Nanobody substitutions against a bacterial response regulator

The target is a bacterial response regulator, possibly just one domain of the full protein. Its binding site combines an N-terminal strand and the short helical turn after it with the end of a neighbouring helix and its adjoining loop.

Target sequence: MHLTIEKENLVVKRGDEVINLTKREYELLLTLMENINVVLARDVLLNKVWGYESEVETNVVDVYIRYLRNKIDRPGEKSYIQTVRGTGYVIRS

Starting nanobody: QVQLQESGGGLVQAGGSLRLSCAASGNVSSINLTGWYRQAPGKERELVASILNGVIISYADSVKGRFTISRDNAKNTVYLQMNSLKPEDTAVYYCAAGIRNIPSSETSRPSVYDYWGQGTQVTVSS

All structures and binding outcomes here are predictions drawn from modelled complexes, not measurements. Numbering runs sequentially along each chain and follows no antibody scheme.

At the start, the nanobody's CDR2 pairs backbone to backbone with target Ile5 and Lys7, while CDR3 reaches target Lys7 and Glu34. Each design is made from, and compared with, the best so far, called the parent sequence. Substitutions are always in the nanobody.

Tyr59Val, in CDR2, is predicted to bind much more weakly. Tyr59 hydrogen bonds to target Glu8 through its backbone, which valine could also do, so that contact does not explain why the model cannot place this design reliably.

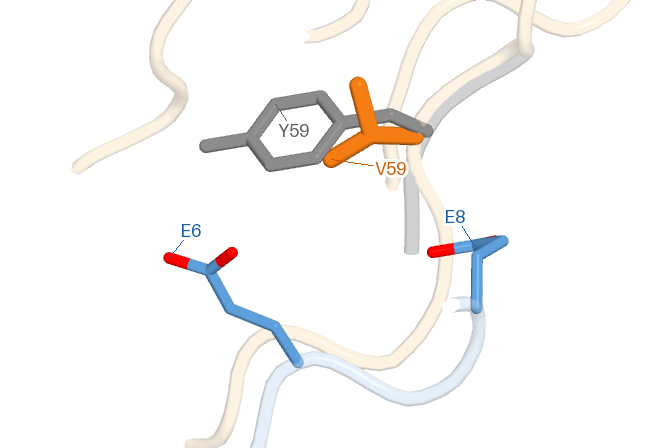
Tyr59Val overlaid on the parent pose near target Glu6 and Glu8, with the old side chain gray, the new one orange and target residues blue. Dashes in these pictures mark polar contacts in a single prediction; the discussion ignores those that don't recur across predictions.

Ile56Leu/Ser58Ala/Tyr59Asp is far less likely to bind, by the model, and has no settled orientation. In the parent, Ile56 lies against target Lys7, Leu30, Met33 and Glu34, and Ser58 hydrogen bonds to target Glu8. Losing that hydroxyl and adding an acid near the glutamate could both hurt, though the effects cannot be separated.

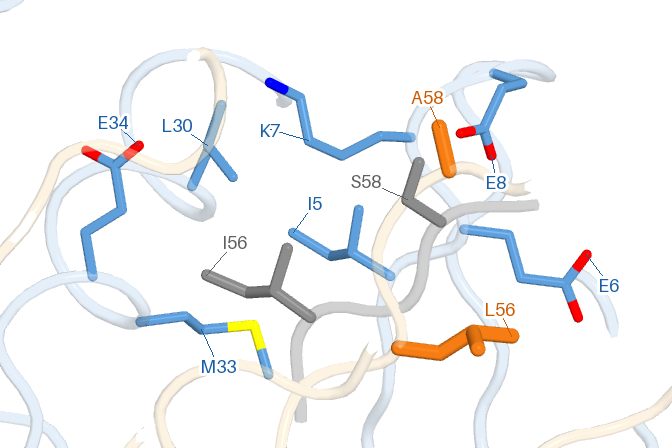
Ile56Leu and Ser58Ala overlaid on the parent pose, with target Lys7, Glu8, Leu30 and Met33.

With Ser58His/Ser104His/Ser105Asp, predicted binding is weaker. In CDR3, His104 keeps serine's hydrogen bonds to target Lys7 and Glu34 and also reaches Leu30, while Asp105 only grazes the lysine. His58 loses the hydrogen bond to target Glu8, a plausible cost.

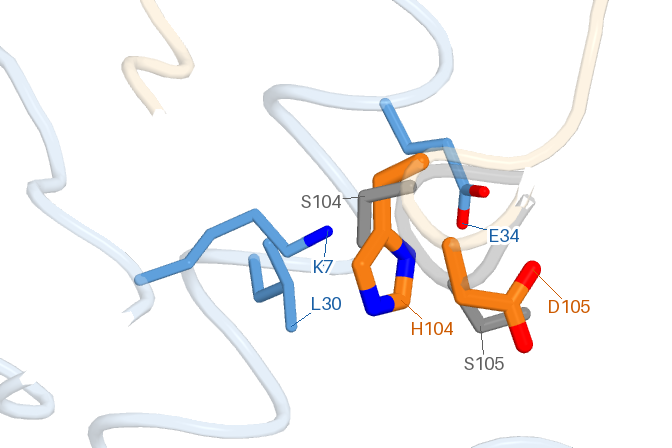
Ser104His and Ser105Asp beside target Lys7, Leu30 and Glu34.

Asn101Leu, in CDR3, makes binding less likely in the model. The asparagine has no stable partner, and leucine merely brushes target Glu34, although nanobody Tyr59 gains packing against target Glu6. A hydrophobic group may be ill suited to this polar edge.

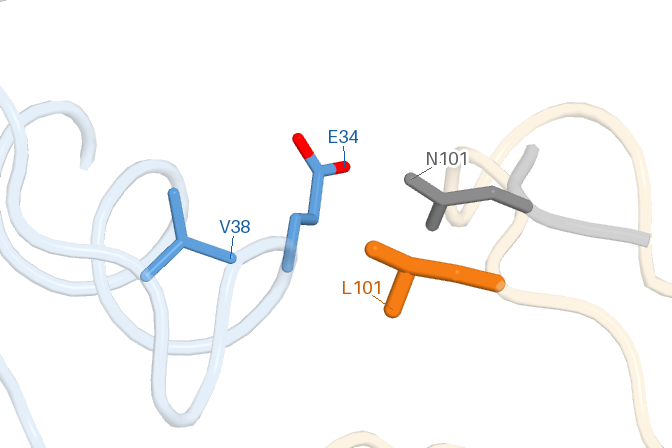
Asn101Leu with target Glu34 and Val38.

Pro103His leaves predicted binding about the same. Histidine rests against target Glu34, which proline hardly reaches, but the extra CDR3 contact brings no evident benefit and is not kept.

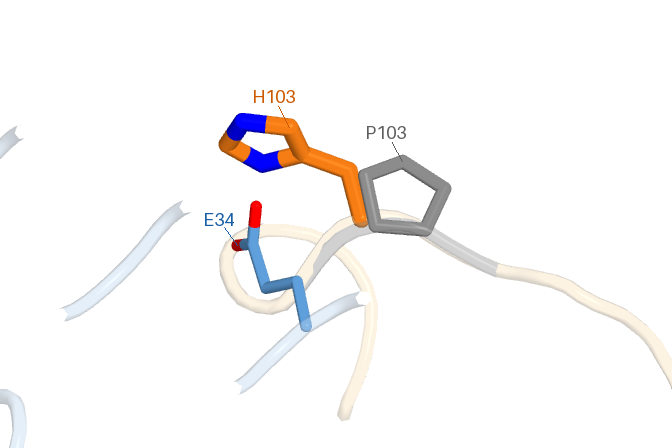
Pro103His next to target Glu34.

Pro103Lys/Ser104Asp/Ser105Leu is predicted to bind far more weakly, and no dependable complex emerges. Of the three original residues, only Ser104 is closely engaged, hydrogen bonding to target Lys7 and Glu34. An aspartate there might repel the glutamate, and losing proline may loosen the loop.

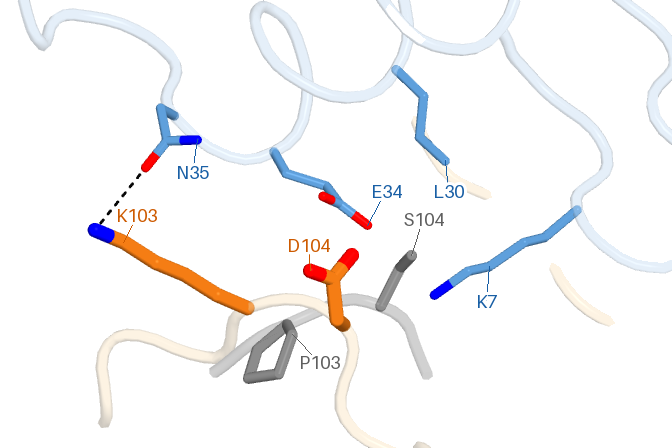
Ser104Asp and Pro103Lys with target Lys7, Leu30, Glu34 and Asn35.

For Ile56Leu/Tyr59Phe/Ser105Thr, the model expects weaker binding. Leu56 stays on the target helix but trades Lys7 for Ile5. Phe59 retains the backbone bond to target Glu8 and adds packing against Glu6, and Thr105 remains peripheral. The altered branching at 56 may fit less well, but the contacts show no clear cause.

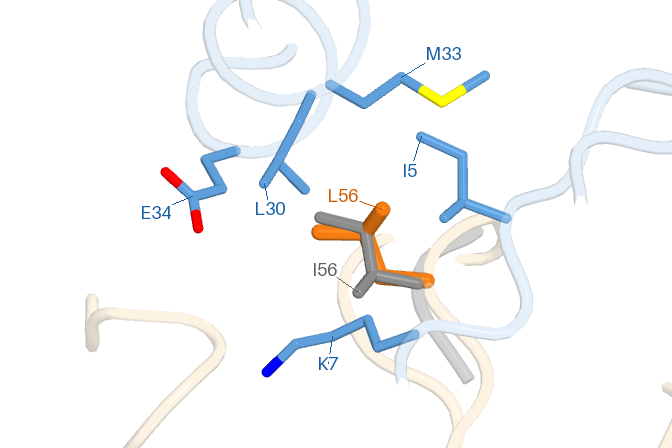
Ile56Leu among target Ile5, Lys7, Leu30, Met33 and Glu34.

Ile56Thr/Asn101Asp/Ser104Leu is much less likely to bind, by the model, which finds no convincing placement. Threonine would bring a hydroxyl to target Leu30 and Met33, aspartate would add charge near target Glu34, and leucine cannot make serine's side-chain hydrogen bond to that glutamate. Any of these could contribute.

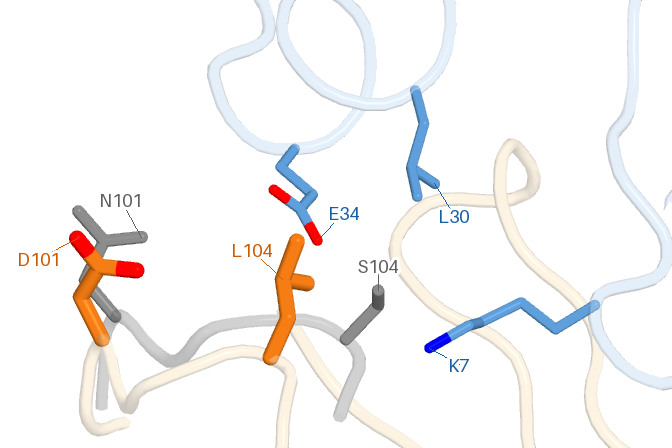
Ser104Leu and Asn101Asp overlaid on the parent pose, with target Lys7, Leu30 and Glu34.

Ile57Arg/Asn101Leu/Ser104Trp weakens predicted binding sharply, leaving the new contacts uncertain. In the parent, Ile57 pairs with the backbone of target Ile5 and Lys7, and Ser104 sits against target Lys7 and Glu34. Tryptophan may be too large for that spot, and Leu101 is already unfavourable alone.

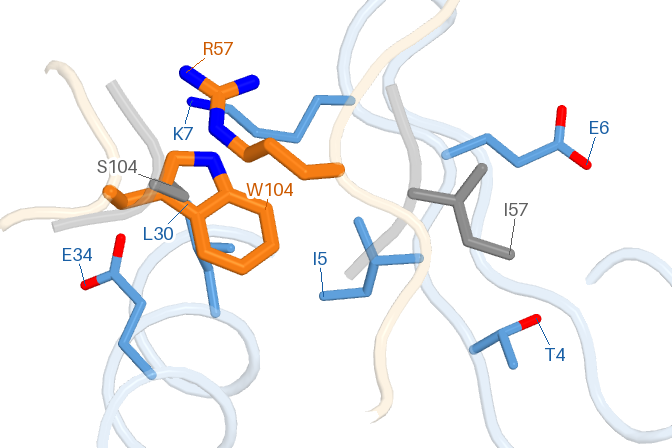
Ser104Trp and Ile57Arg overlaid on the parent pose, with target Thr4, Ile5, Lys7 and Glu34.

The model rates Ile57Lys/Tyr59Arg/Ser105Gln far less likely to bind. The parent's backbone bonds from positions 57 and 59 to target Ile5, Lys7 and Glu8 give way to an ill-defined interface. Positive side chains might seem suited to target Glu6 and Glu8, but charge matching is apparently not enough here.

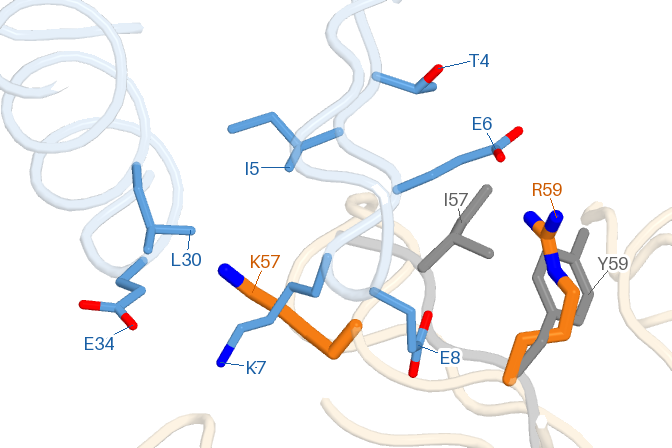
Ile57Lys and Tyr59Arg overlaid on the parent pose, along target Thr4 through Glu8.

Val55Leu/Ile56Val/Ser58Gln is predicted to bind more weakly. Leu55 keeps its backbone pairing but loses target Met1, the shorter Val56 loses target Glu34, and Gln58 gives up the hydrogen bond to target Glu8. Nanobody Ser104 also loses its backbone bond to target Lys7, so several small losses may add up.

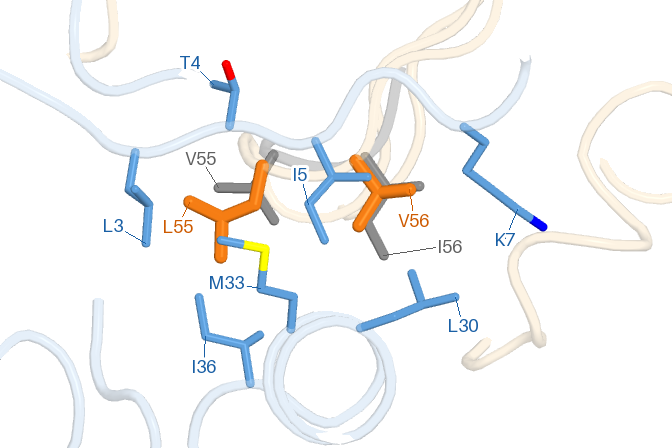
Val55Leu and Ile56Val with target Ile5, Leu30, Met33 and Ile36.

Ile57Tyr is predicted to bind more tightly, and it replaces the starting nanobody as the parent sequence. Tyrosine preserves the backbone bonds to target Ile5 and Lys7 and adds packing against Thr4. Aromatic residues sit comfortably in strands, and this ring probably helps by covering more of the target strand without disturbing the pairing.

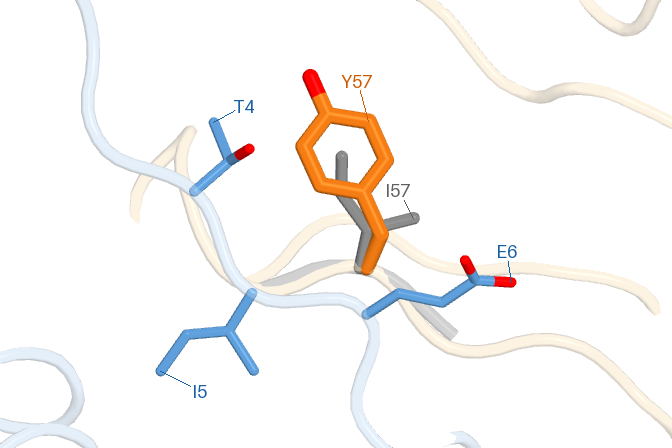
Ile57Tyr beside target Thr4, Ile5 and Glu6.

Ile56Tyr makes binding far less likely, by the model, and yields no trustworthy arrangement. Isoleucine fits against target Leu30, Met33 and Glu34, where there is probably too little room for a large ring.

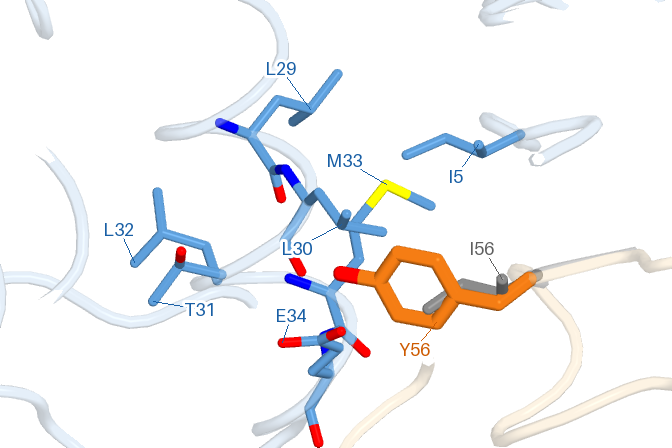
Ile56Tyr overlaid on the parent pose, with target Ile5 and Leu29 through Glu34.

Asn32Arg/Tyr59Val/Pro103Thr gives tighter predicted binding, and all three substitutions are carried forward. The contacts do not explain the gain. Arg32, in CDR1, has no lasting target contact, Thr103 only skims target Glu34, and Val59 keeps the backbone bond to target Glu8 while losing packing against Glu6. Framework Lys64 also stops packing against target Glu8. Tyr59Val is very unfavourable alone in the starting nanobody, so its effect evidently depends on the surrounding sequence.

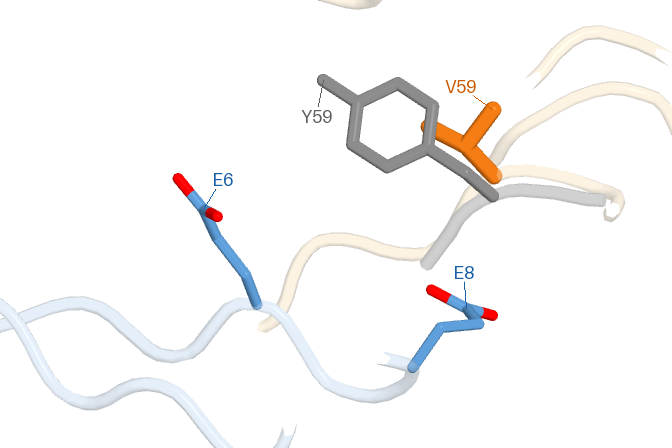
Tyr59Val with target Glu6 and Glu8.

Ser58Ala/Asn101Gln/Val112Thr is about as likely to bind as the parent, by the model, and is not adopted. Gln101 hydrogen bonds to target Asn35 and the backbone of Glu34, both of which asparagine scarcely reaches. Ala58 loses the bond to target Glu8, and position 112 stays out of the interface. The gain and loss may cancel.

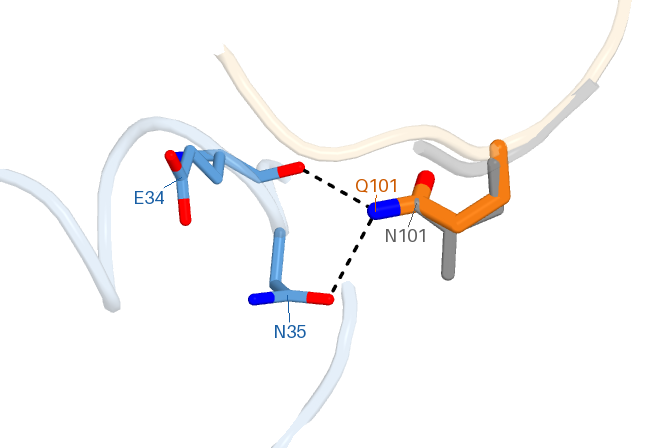
Asn101Gln near target Glu34 and Asn35.

Thr34Val/Asn101Gln/Ser105Asp is predicted to bind more tightly and becomes the parent sequence. Gln101 again bonds to target Glu34 and Asn35, this time with nanobody Ser58 intact. Asp105 turns a glancing contact with target Lys7 into a salt bridge, although nanobody Ser104 loses its backbone bond to that lysine. Val34, in CDR1, makes no consistent target contact. The new polar interactions plausibly supply the gain, but no substitution is isolated.

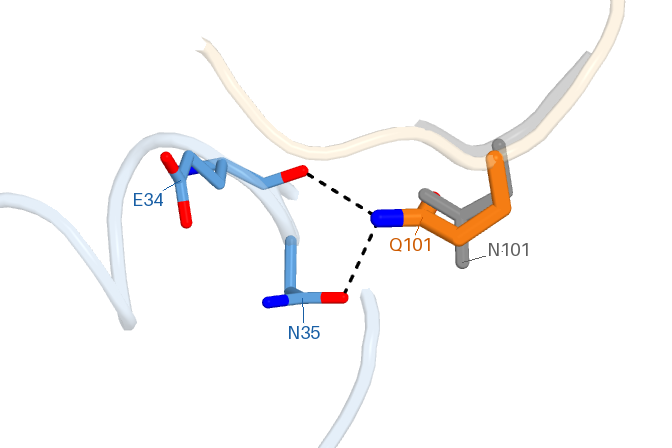
Asn101Gln alongside target Glu34 and Asn35.

With Val55Phe/Ser104Phe/Asp105Ser, predicted binding is much weaker and the docking is unresolved. Phe55 may crowd the place where valine meets target Met1 and Met33. The other substitutions remove the hydroxyl that bonds to target Lys7 and Glu34 and the charge that pairs with the lysine.

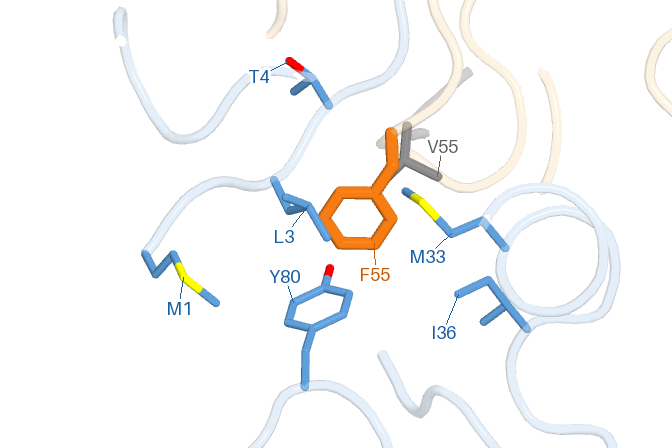
Val55Phe among target Met1, Leu3, Met33, Ile36 and Tyr80.

Ile56Phe/Ser58His/Thr103Asn is far less likely to bind, according to the model, which cannot position it with confidence. Phenylalanine, like tyrosine, probably overfills isoleucine's place against target Leu30 and Met33. His58 may also forfeit the bond to target Glu8, whereas Thr103 has little contact to lose.

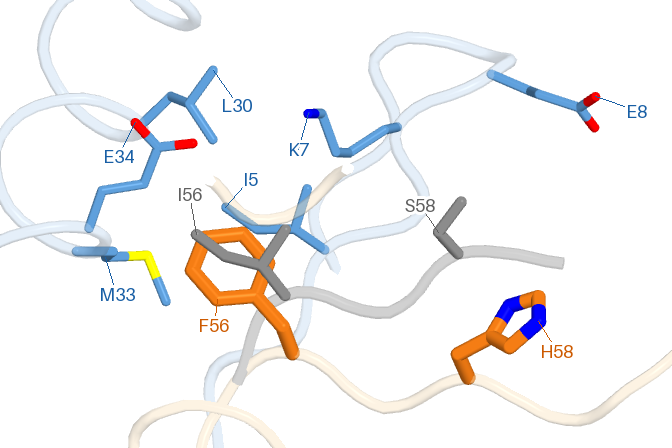
Ile56Phe and Ser58His with target Glu8, Leu30, Met33 and Glu34.

Leu52Lys/Thr103Arg/Ser104Glu is predicted to bind much more weakly, with no well-defined complex. Nanobody Leu52 and Thr103 only brush target Glu34, but Ser104 hydrogen bonds to it. A longer, negative side chain facing that glutamate is a reasonable suspect, though the other substitutions may contribute.

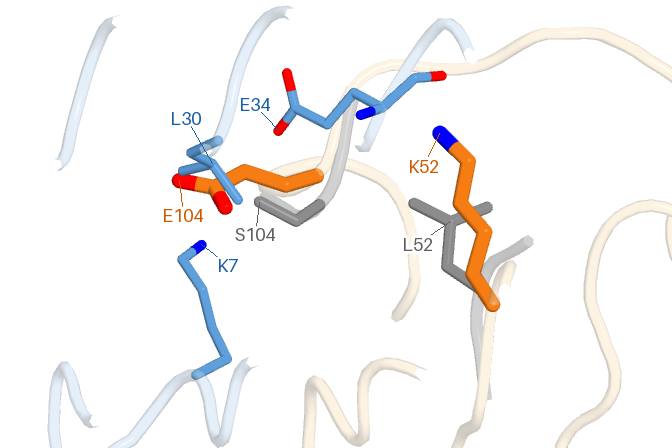
Ser104Glu and Leu52Lys overlaid on the parent pose, with target Lys7, Leu30 and Glu34.

The best design overall is Asn32Arg/Thr34Val/Ile57Tyr/Tyr59Val/Asn101Gln/Pro103Thr/Ser105Asp. It is predicted to bind far more tightly than the starting nanobody, and its interface is modelled with confidence.

Final nanobody: QVQLQESGGGLVQAGGSLRLSCAASGNVSSIRLVGWYRQAPGKERELVASILNGVIYSVADSVKGRFTISRDNAKNTVYLQMNSLKPEDTAVYYCAAGIRQITSDETSRPSVYDYWGQGTQVTVSS

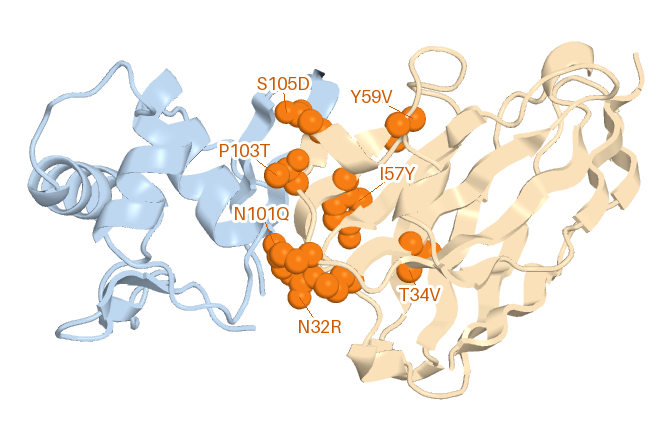
The whole final complex, with the target pale blue, the nanobody pale orange and side chains that differ from the start as orange spheres.

The predictions favour a binder whose CDR2 pairs with the target strand through the backbones of positions 55 and 57. Compact, branched Val55 and Ile56 suit the hydrophobic patch of target Met1, Leu30 and Met33, and tyrosine at 57, against target Thr4, is the only substitution that helps when made alone. Around this core, nanobody Asn53 bonds to the backbone of target Met33 and Glu34, Ser58 and the backbone of 59 hold target Glu8, and framework Lys64 bonds to target Asn9.

In CDR3, the predictions favour polar side chains: a small hydroxyl at 104 for target Lys7 and Glu34, together with a glutamine at 101 long enough to reach target Asn35 and an aspartate at 105 to pair with the lysine. They disfavour aromatic rings at 56 and leucine at 101. Designs with bulky or acidic residues at 104 or positive residues at 57 also fare poorly, and none lacking Ser58 improves, although those lessons come only from combined substitutions.